A glutamate on a β-strand, with leucine, proline and tryptophan side chains nearby, marks the site on bacterial ferrous iron transport protein A considered here. The binder is a 113-residue nanobody. All structures and outcomes are computed, and none rests on a binding measurement.

Target sequence: MEGRVVLLNGDMVGVRLNDSSYSVFRMIDQLKQVPVEIGDSFIGSLSTTGPQLLLHCRTQQWVEVRIKLARSQIAAKTKRFIRSSTPRLAH

Starting nanobody: DVQLQASGGGSVQAGGSLRLSCVASQNLSAFFSLGWYRQVPGSQRERVALIYGDIIVLAGSVEGRFTISRDNAKNSIYLQMNNLKPEDSAVYYCRAVSEGIYWGQGTQVTVSS

Predicted complex (target, then binder):
């Protein structure tokens, strides 16, 4: 499954999937040297919440992530989810 | 909580070998990924090796020279480093990931030419 990056906020990444739904993941691997950019593609299990290992296509690097929001049909909900800065105290 | 204890670093001449060990305070099945990272002063930590389920990922610069393995009975992960080069000199850290990210203490590897 492929997702194209459409939203970024720090370590939070929003991707658009082939079915026009959205997923949001948090990058676990903070040690990457190449920043993620809008328009980048990720390949992997993007529609299942929880831990995943994704391929970042532009760099061909494996990236560990945690899928936080899977296959949301609502673009505004996806944008709000990323922009919230997801406070750590909120769980 | 999760404790990781790394060991096995030291000084070695180029071409030599070292084996790093990391003991976890709980069963390795509690983690979805286990790995080794390294850091030189002034740089970010970089991934050297990762076990994610049945997938093993190695940095290109160490492929063919380094091997990551695990021993579930001993709650341990290992990094076998062969044909060491001066550019492999760094502090090496083991890492485990579950609900959180856990790091071991660093162990220094120094490779002299």
């Amino acid at each position: 499954m492929e997702g194209r990056v459409v939203l970024l906020n720090g370590d939070m990444v929003g991707v658009r999937l082939n079915d026009s739904s959205y997923s949001v993941f948090r990058m676990i691997d903070q040690l990457k040297q190449v920043p993620v950019e809008i328009g980048d593609s990720f390949i992997g299990s993007l529609s299942t919440t929880g831990p995943q290992l994704l391929l970042h296509c532009r760099t061909q690097q494996w990236v560990e992530v945690r899928i936080k929001l899977a296959r949301s049909q609502i673009a505004a909900k996806t944008k709000r989810f990323i922009r919230s800065s997801t406070p750590r105290l909120a769980h | 909580d999760v404790q990781l204890q790394a060991s096995g670093g030291g000084s070695v001449q180029a071409g030599g070998s070292l084996r790093l060990s990391c003991v976890a305070s709980q069963n390795l099945s509690a983690f979805f990924s286990l790995g080794w990272y390294r850091q030189v002063p002034g740089s970010q930590r970089e991934r050297v090796a990762l076990i994610y389920g049945d997938i093993i990922v190695l940095a290109g610069s160490v492929e063919g020279r380094f091997t990551i393995s695990r021993d579930n009975a001993k709650n341990s992960i290992y990094l076998q480093m062969n044909n060491l080069k001066p550019e492999d000199s760094a502090v090496y850290y083991c890492r485990a990931v579950s609900e959180g990210i856990y790091w071991g203490q660093g162990t220094q590897v120094t490779v002299s030419s």

Numbering is sequential along each chain, not by an antibody scheme. At the start, binder Ser33 and Arg95 meet that glutamate, target Glu64, while CDR2 lies against target Pro51, Gln52, Leu53 and Trp62. Every substitution is in the binder and is compared with the baseline, the best design so far.

## Trial 1

Ser33Phe, in CDR1, makes the modelled interaction stronger and becomes the baseline. Serine offers one hydrogen bond to target Glu64, whereas phenylalanine packs against Ile28, Pro51, Gln52, Leu53 and Glu64. Burying this partly nonpolar patch probably outweighs the lost bond. Binder Arg47 also gains a salt bridge to Glu64, and Tyr52 a hydrogen bond to target Gln52.

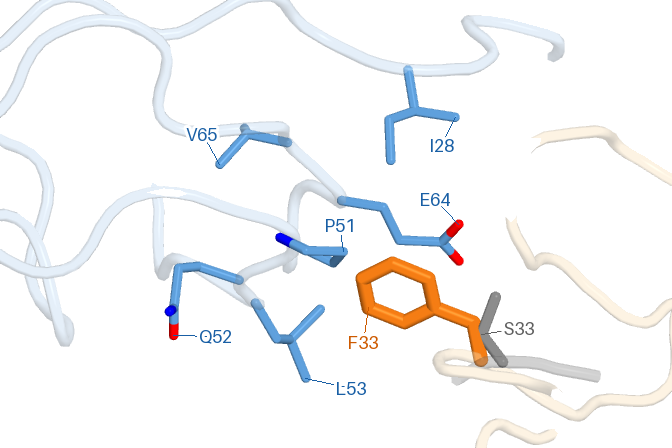
Ser33Phe (old side chain gray, new orange) with target Ile28, Pro51, Gln52, Leu53 and Glu64 (blue). Throughout, dashed lines are the polar contacts of just the one model drawn; only those that persist from model to model count as bonds in the text.

## Trial 2

Phe33Lys + Arg95Lys is predicted to bind far worse. No reliable pose is found. The pair removes the aromatic ring and alters the CDR3 residue that forms a salt bridge with target Glu64, so positive charge alone appears insufficient.

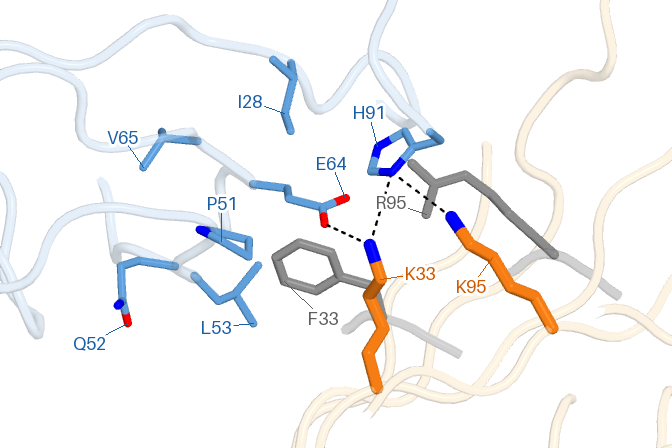
Phe33Lys + Arg95Lys with target Ile28, Pro51, Leu53 and Glu64.

## Trial 3

Ile101Arg, in CDR3, weakens the modelled interaction. Arginine keeps the contact with target Ile28 and also reaches His91, but a compact hydrocarbon probably suits this nonpolar neighbor better than a flexible, charged chain.

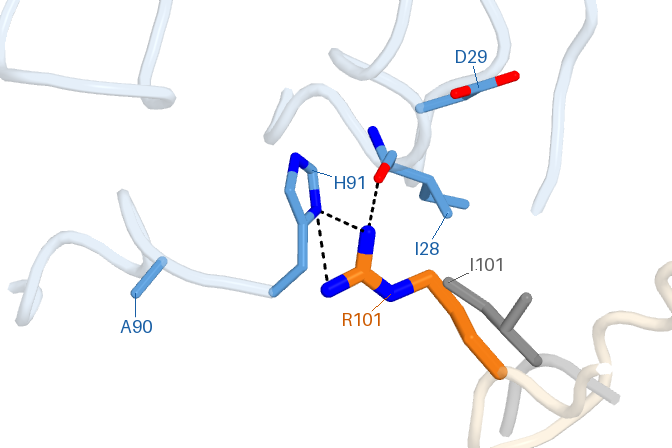
Ile101Arg with target Ile28, Asp29 and His91.

## Trial 4

With Gly53Arg + Ile55Met, both in CDR2, the design is predicted to bind better, and both are carried forward. Ile55 only grazes target Leu53, while the longer methionine rests on Trp62. Binder position 53 has no persistent contact before or after. Methionine is the more visible explanation, but neither substitution is tested alone.

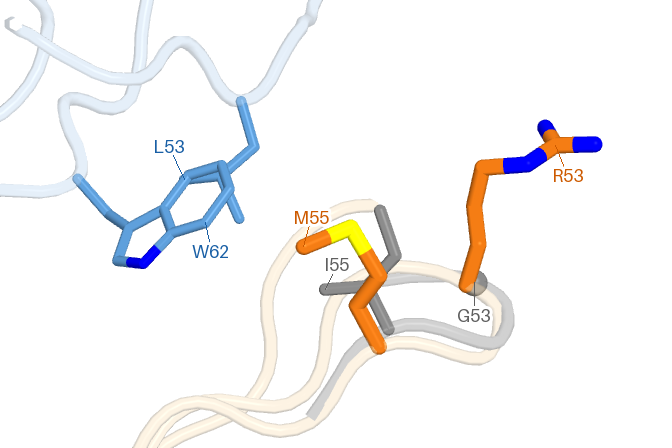
Gly53Arg + Ile55Met with target Leu53 and Trp62.

## Trial 5

Leu50Tyr + Arg95His leaves the modelled interaction much weaker. The complex has no dependable pose. Tyrosine may crowd the place where CDR2 Leu50 meets target Leu53, and histidine, shorter than arginine and mostly neutral, is a poor salt-bridge partner for Glu64.

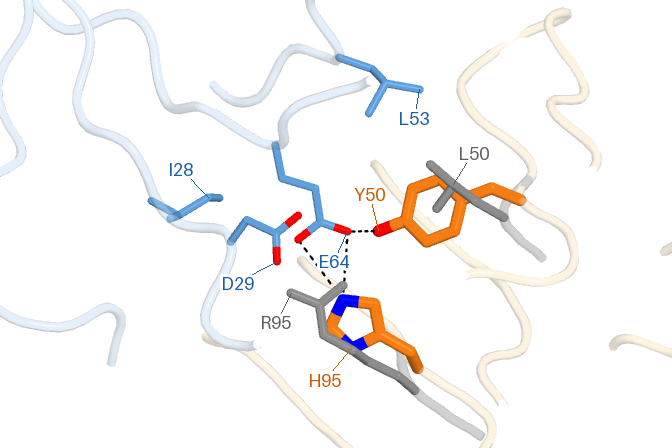
Leu50Tyr + Arg95His with target Asp29, Leu53 and Glu64.

## Trial 6

Val57Phe + Glu99Trp is predicted to bind much worse. In CDR2, Phe57 adds target Leu53 to valine's contact with Trp62, but binder Met55 loses its hold on Trp62. In CDR3, the backbone hydrogen bond from position 99 to target Arg66 gives way to a glancing contact. Either bulky ring could be disturbing its neighbors.

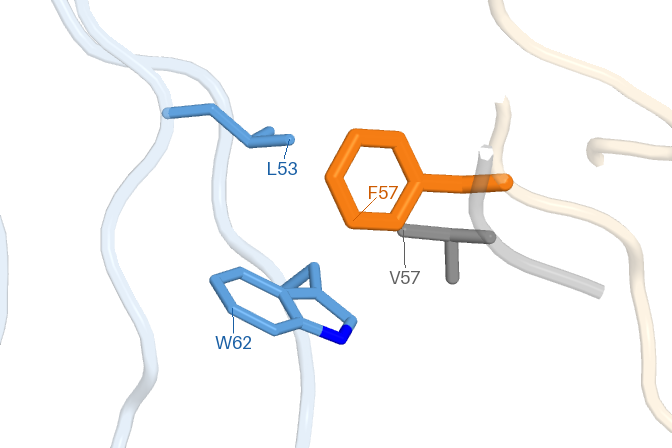
Val57Phe with target Leu53 and Trp62.

## Trial 7

The modelled interaction gets weaker with Tyr52Asn. This CDR2 tyrosine packs against target Gln52 and Leu53 and hydrogen-bonds to Gln52, whereas asparagine merely brushes Leu53. Binder Met55 picks up contact with Leu53, apparently too little to replace the ring.

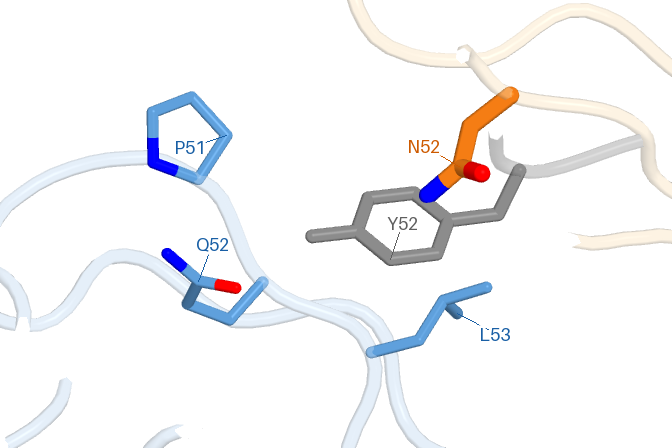
Tyr52Asn with target Pro51, Gln52 and Leu53.

## Trial 8

Phe32Leu + Tyr52Phe is predicted to bind worse. Leu32, in CDR1, still touches target Pro51, though with a smaller side chain. Phe52 gives up the hydrogen bond to Gln52 but covers Pro51, Gln52 and Leu53. Binder Glu99 also loses its backbone bond to target Arg66. This trial alone cannot apportion the cost.

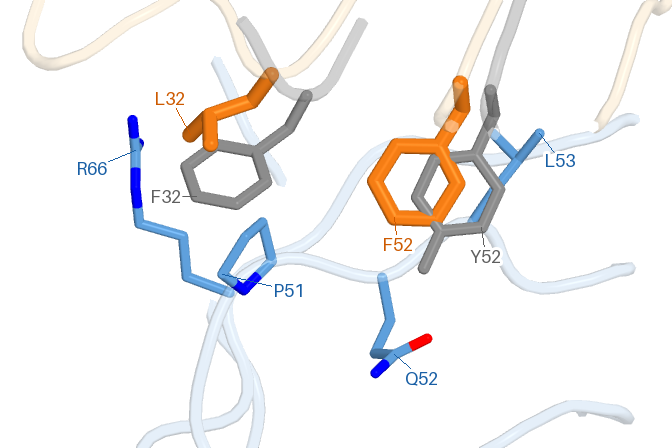
Phe32Leu + Tyr52Phe with target Pro51, Gln52, Leu53 and Arg66.

## Trial 9

Val57Phe + Arg95Glu sharply weakens the modelled interaction. No credible pose remains. A carboxylate replaces the salt-bridge partner of target Glu64 and would be expected to repel it. Phe57 allows a pose in trial 6, which casts suspicion on the charge reversal.

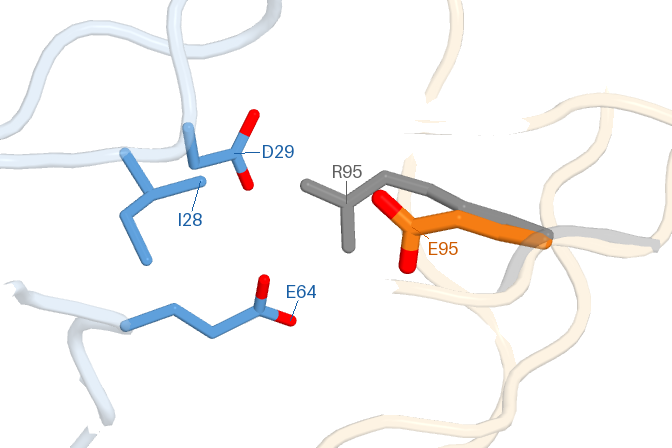
Arg95Glu, laid onto the earlier design's pose, with target Ile28, Asp29 and Glu64.

## Trial 10

Phe32Trp + Tyr52Phe strengthens the modelled interaction, and the pair enters the baseline. Where Phe32 meets only target Pro51, tryptophan spans Ile28, Pro51 and Arg66. Phe52 again trades a hydrogen bond for wider packing. Binder Ser98 and Glu99 lose their backbone bonds to Arg66, and Glu99 forms a salt bridge with it instead.

This variant differs from that of trial 8 only at position 32, so the predictions favor tryptophan over leucine there, plausibly for its broader face. The separate effect of Tyr52Phe remains unknown.

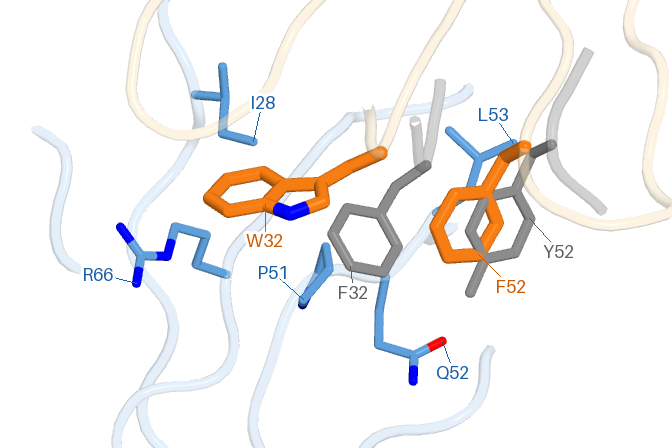
Phe32Trp + Tyr52Phe with target Ile28, Pro51, Gln52, Leu53 and Arg66.

## Trial 11

Val57Ile + Glu99Asp leaves predicted binding about the same, and the baseline stands. Isoleucine keeps target Trp62 and adds Leu53, while the shorter aspartate loses the salt bridge to Arg66. The effects may cancel, or both may be small.

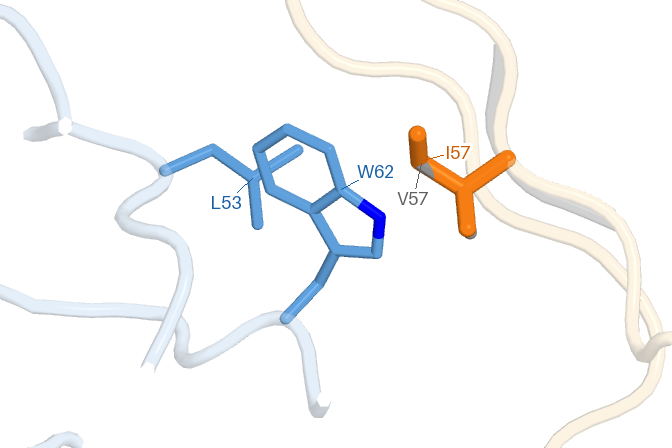
Val57Ile with target Leu53 and Trp62.

## Trial 12

With Leu50Pro, the design is predicted to bind far worse. Leucine packs against target Leu53 and Glu64, but proline makes no lasting contact, and the bridge from binder Glu99 to Arg66 also goes. Lacking a backbone NH, proline may distort the nanobody's strand as well as leave a gap.

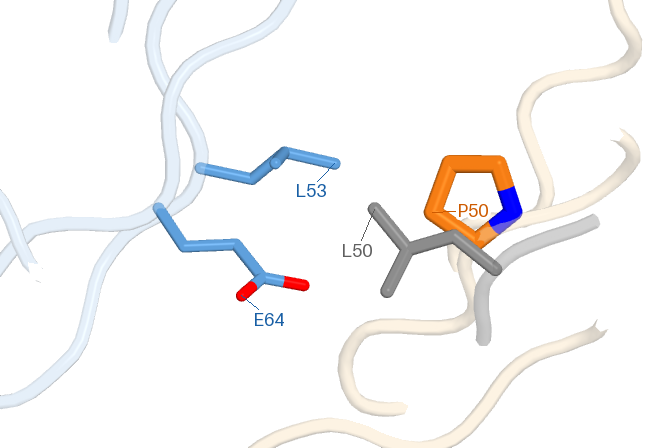
Leu50Pro with target Leu53 and Glu64.

## Trial 13

Phe33Asn + Glu99Asp makes the modelled interaction much weaker. Asparagine exchanges the ring's broad packing for a hydrogen bond to target Glu64, much like the original serine, and Asp99 hardly reaches Arg66. New hydrogen bonds from binder Tyr37 and Ser98 do not compensate. Since Glu99Asp is tolerated in trial 11, the missing ring is the likelier cause.

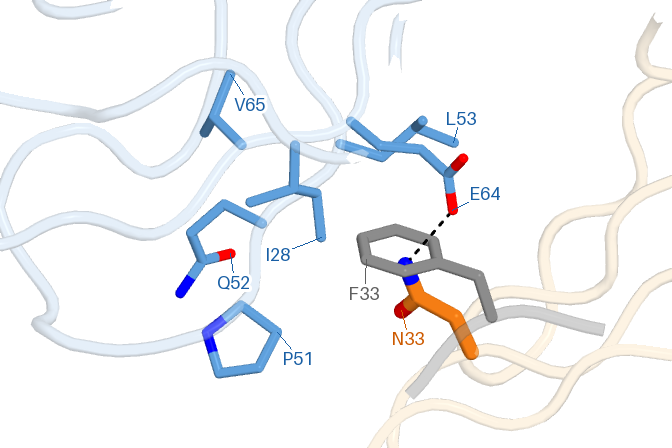
Phe33Asn with target Ile28, Pro51, Gln52, Leu53 and Glu64.

## Trial 14

Predicted binding is far worse with Leu50Pro + Arg95Glu. The pose becomes too uncertain to interpret. In the baseline, Leu50 packs against target Leu53 and Glu64, and Arg95 bonds to both Glu64 and the Asp29 backbone. Leu50Pro alone retains a pose, so the charge reversal seems to add damage.

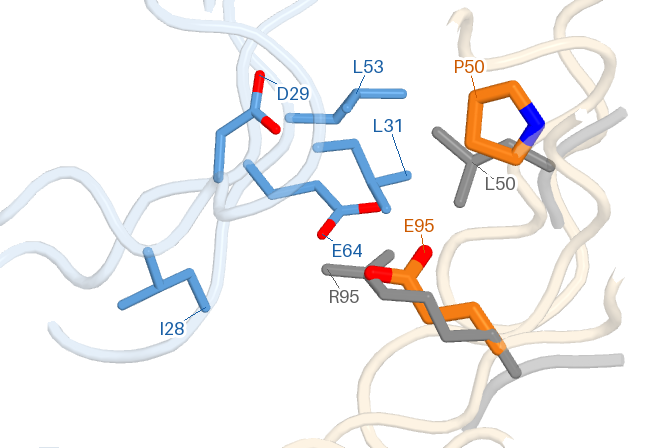
Leu50Pro + Arg95Glu with target Asp29, Leu53 and Glu64.

## Trial 15

For Leu50Trp + Ile101Phe, the modelled interaction gets far weaker. No pose can be trusted. Large rings replace aliphatic chains that fit against target Leu53 and Glu64 (position 50) and Ile28 and Asp29 (position 101). Crowding is plausible, but cannot be assigned to either position.

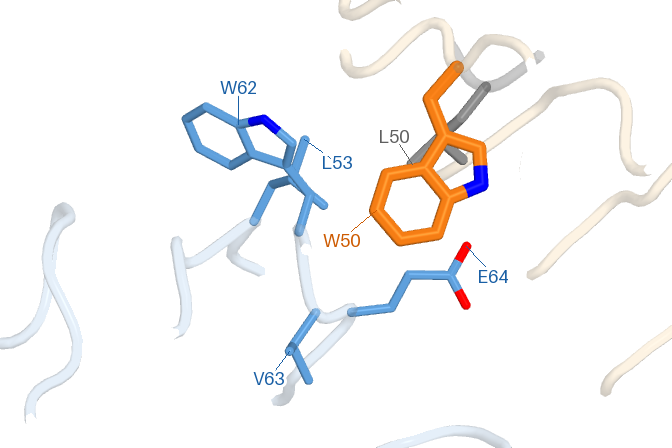
Leu50Trp with target Leu53, Trp62 and Glu64.

## Trial 16

Phe33Val + Val57Ile is predicted to bind much worse. Val33 touches only target Glu64, and Ile57 stays on Trp62. Binder Trp32 and Glu99 both lose Arg66, while Ser98 regains its backbone bond to it. Val57Ile is tolerated in trial 11, suggesting that position 33 needs size as well as hydrophobicity.

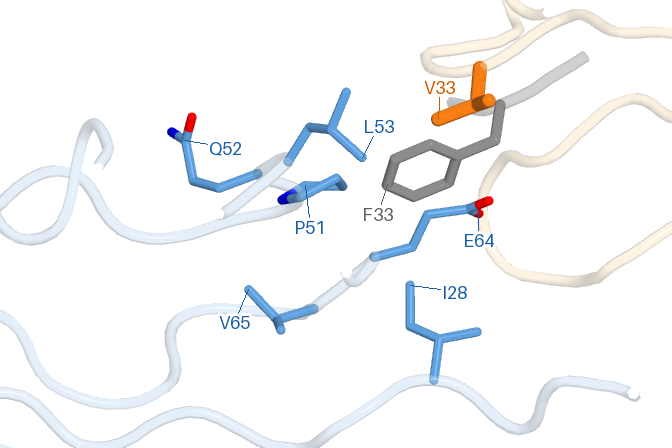
Phe33Val with target Ile28, Pro51, Gln52, Leu53 and Glu64.

## The final design

The best design is that of trial 10, carrying Phe32Trp + Ser33Phe + Tyr52Phe + Gly53Arg + Ile55Met. It is predicted to bind far better than the starting nanobody, with a confidently modelled interface.

Final sequence: DVQLQASGGGSVQAGGSLRLSCVASQNLSAFWFLGWYRQVPGSQRERVALIFRDMIVLAGSVEGRFTISRDNAKNSIYLQMNNLKPEDSAVYYCRAVSEGIYWGQGTQVTVSS

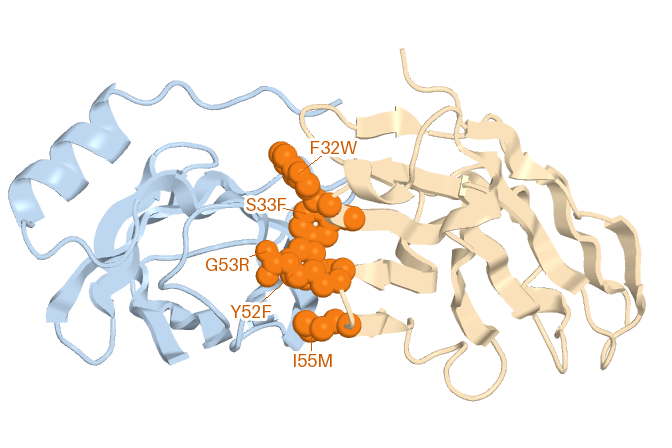
The final complex, with the target pale blue, the binder pale orange and the side chains that differ from the start as orange spheres.

## What the target wants

The predictions favor aromatic cover for the target surface around Ile28, Pro51, Gln52 and Leu53: phenylalanine at binder position 33, tryptophan at 32 and a ring at 52. They also favor keeping Arg95 opposite target Glu64. Every variant replacing it loses its pose, although each carries a second substitution.

Around this core, moderately sized nonpolar side chains fit best: binder Leu50 against target Leu53 and Glu64, Ile101 against Ile28, and Met55 and Val57 against Trp62. Framework Tyr37, Arg45 and Trp103 rest on target Leu31 but are untested, and the salt bridge from binder Glu99 to target Arg66 may be dispensable.

The predictions disfavor small or polar residues at binder position 33, asparagine at 52, proline at 50 and arginine at 101. Added bulk at 50, 57, 99 and 101 is also suspect, though the evidence on aromatic rings there comes only from paired substitutions.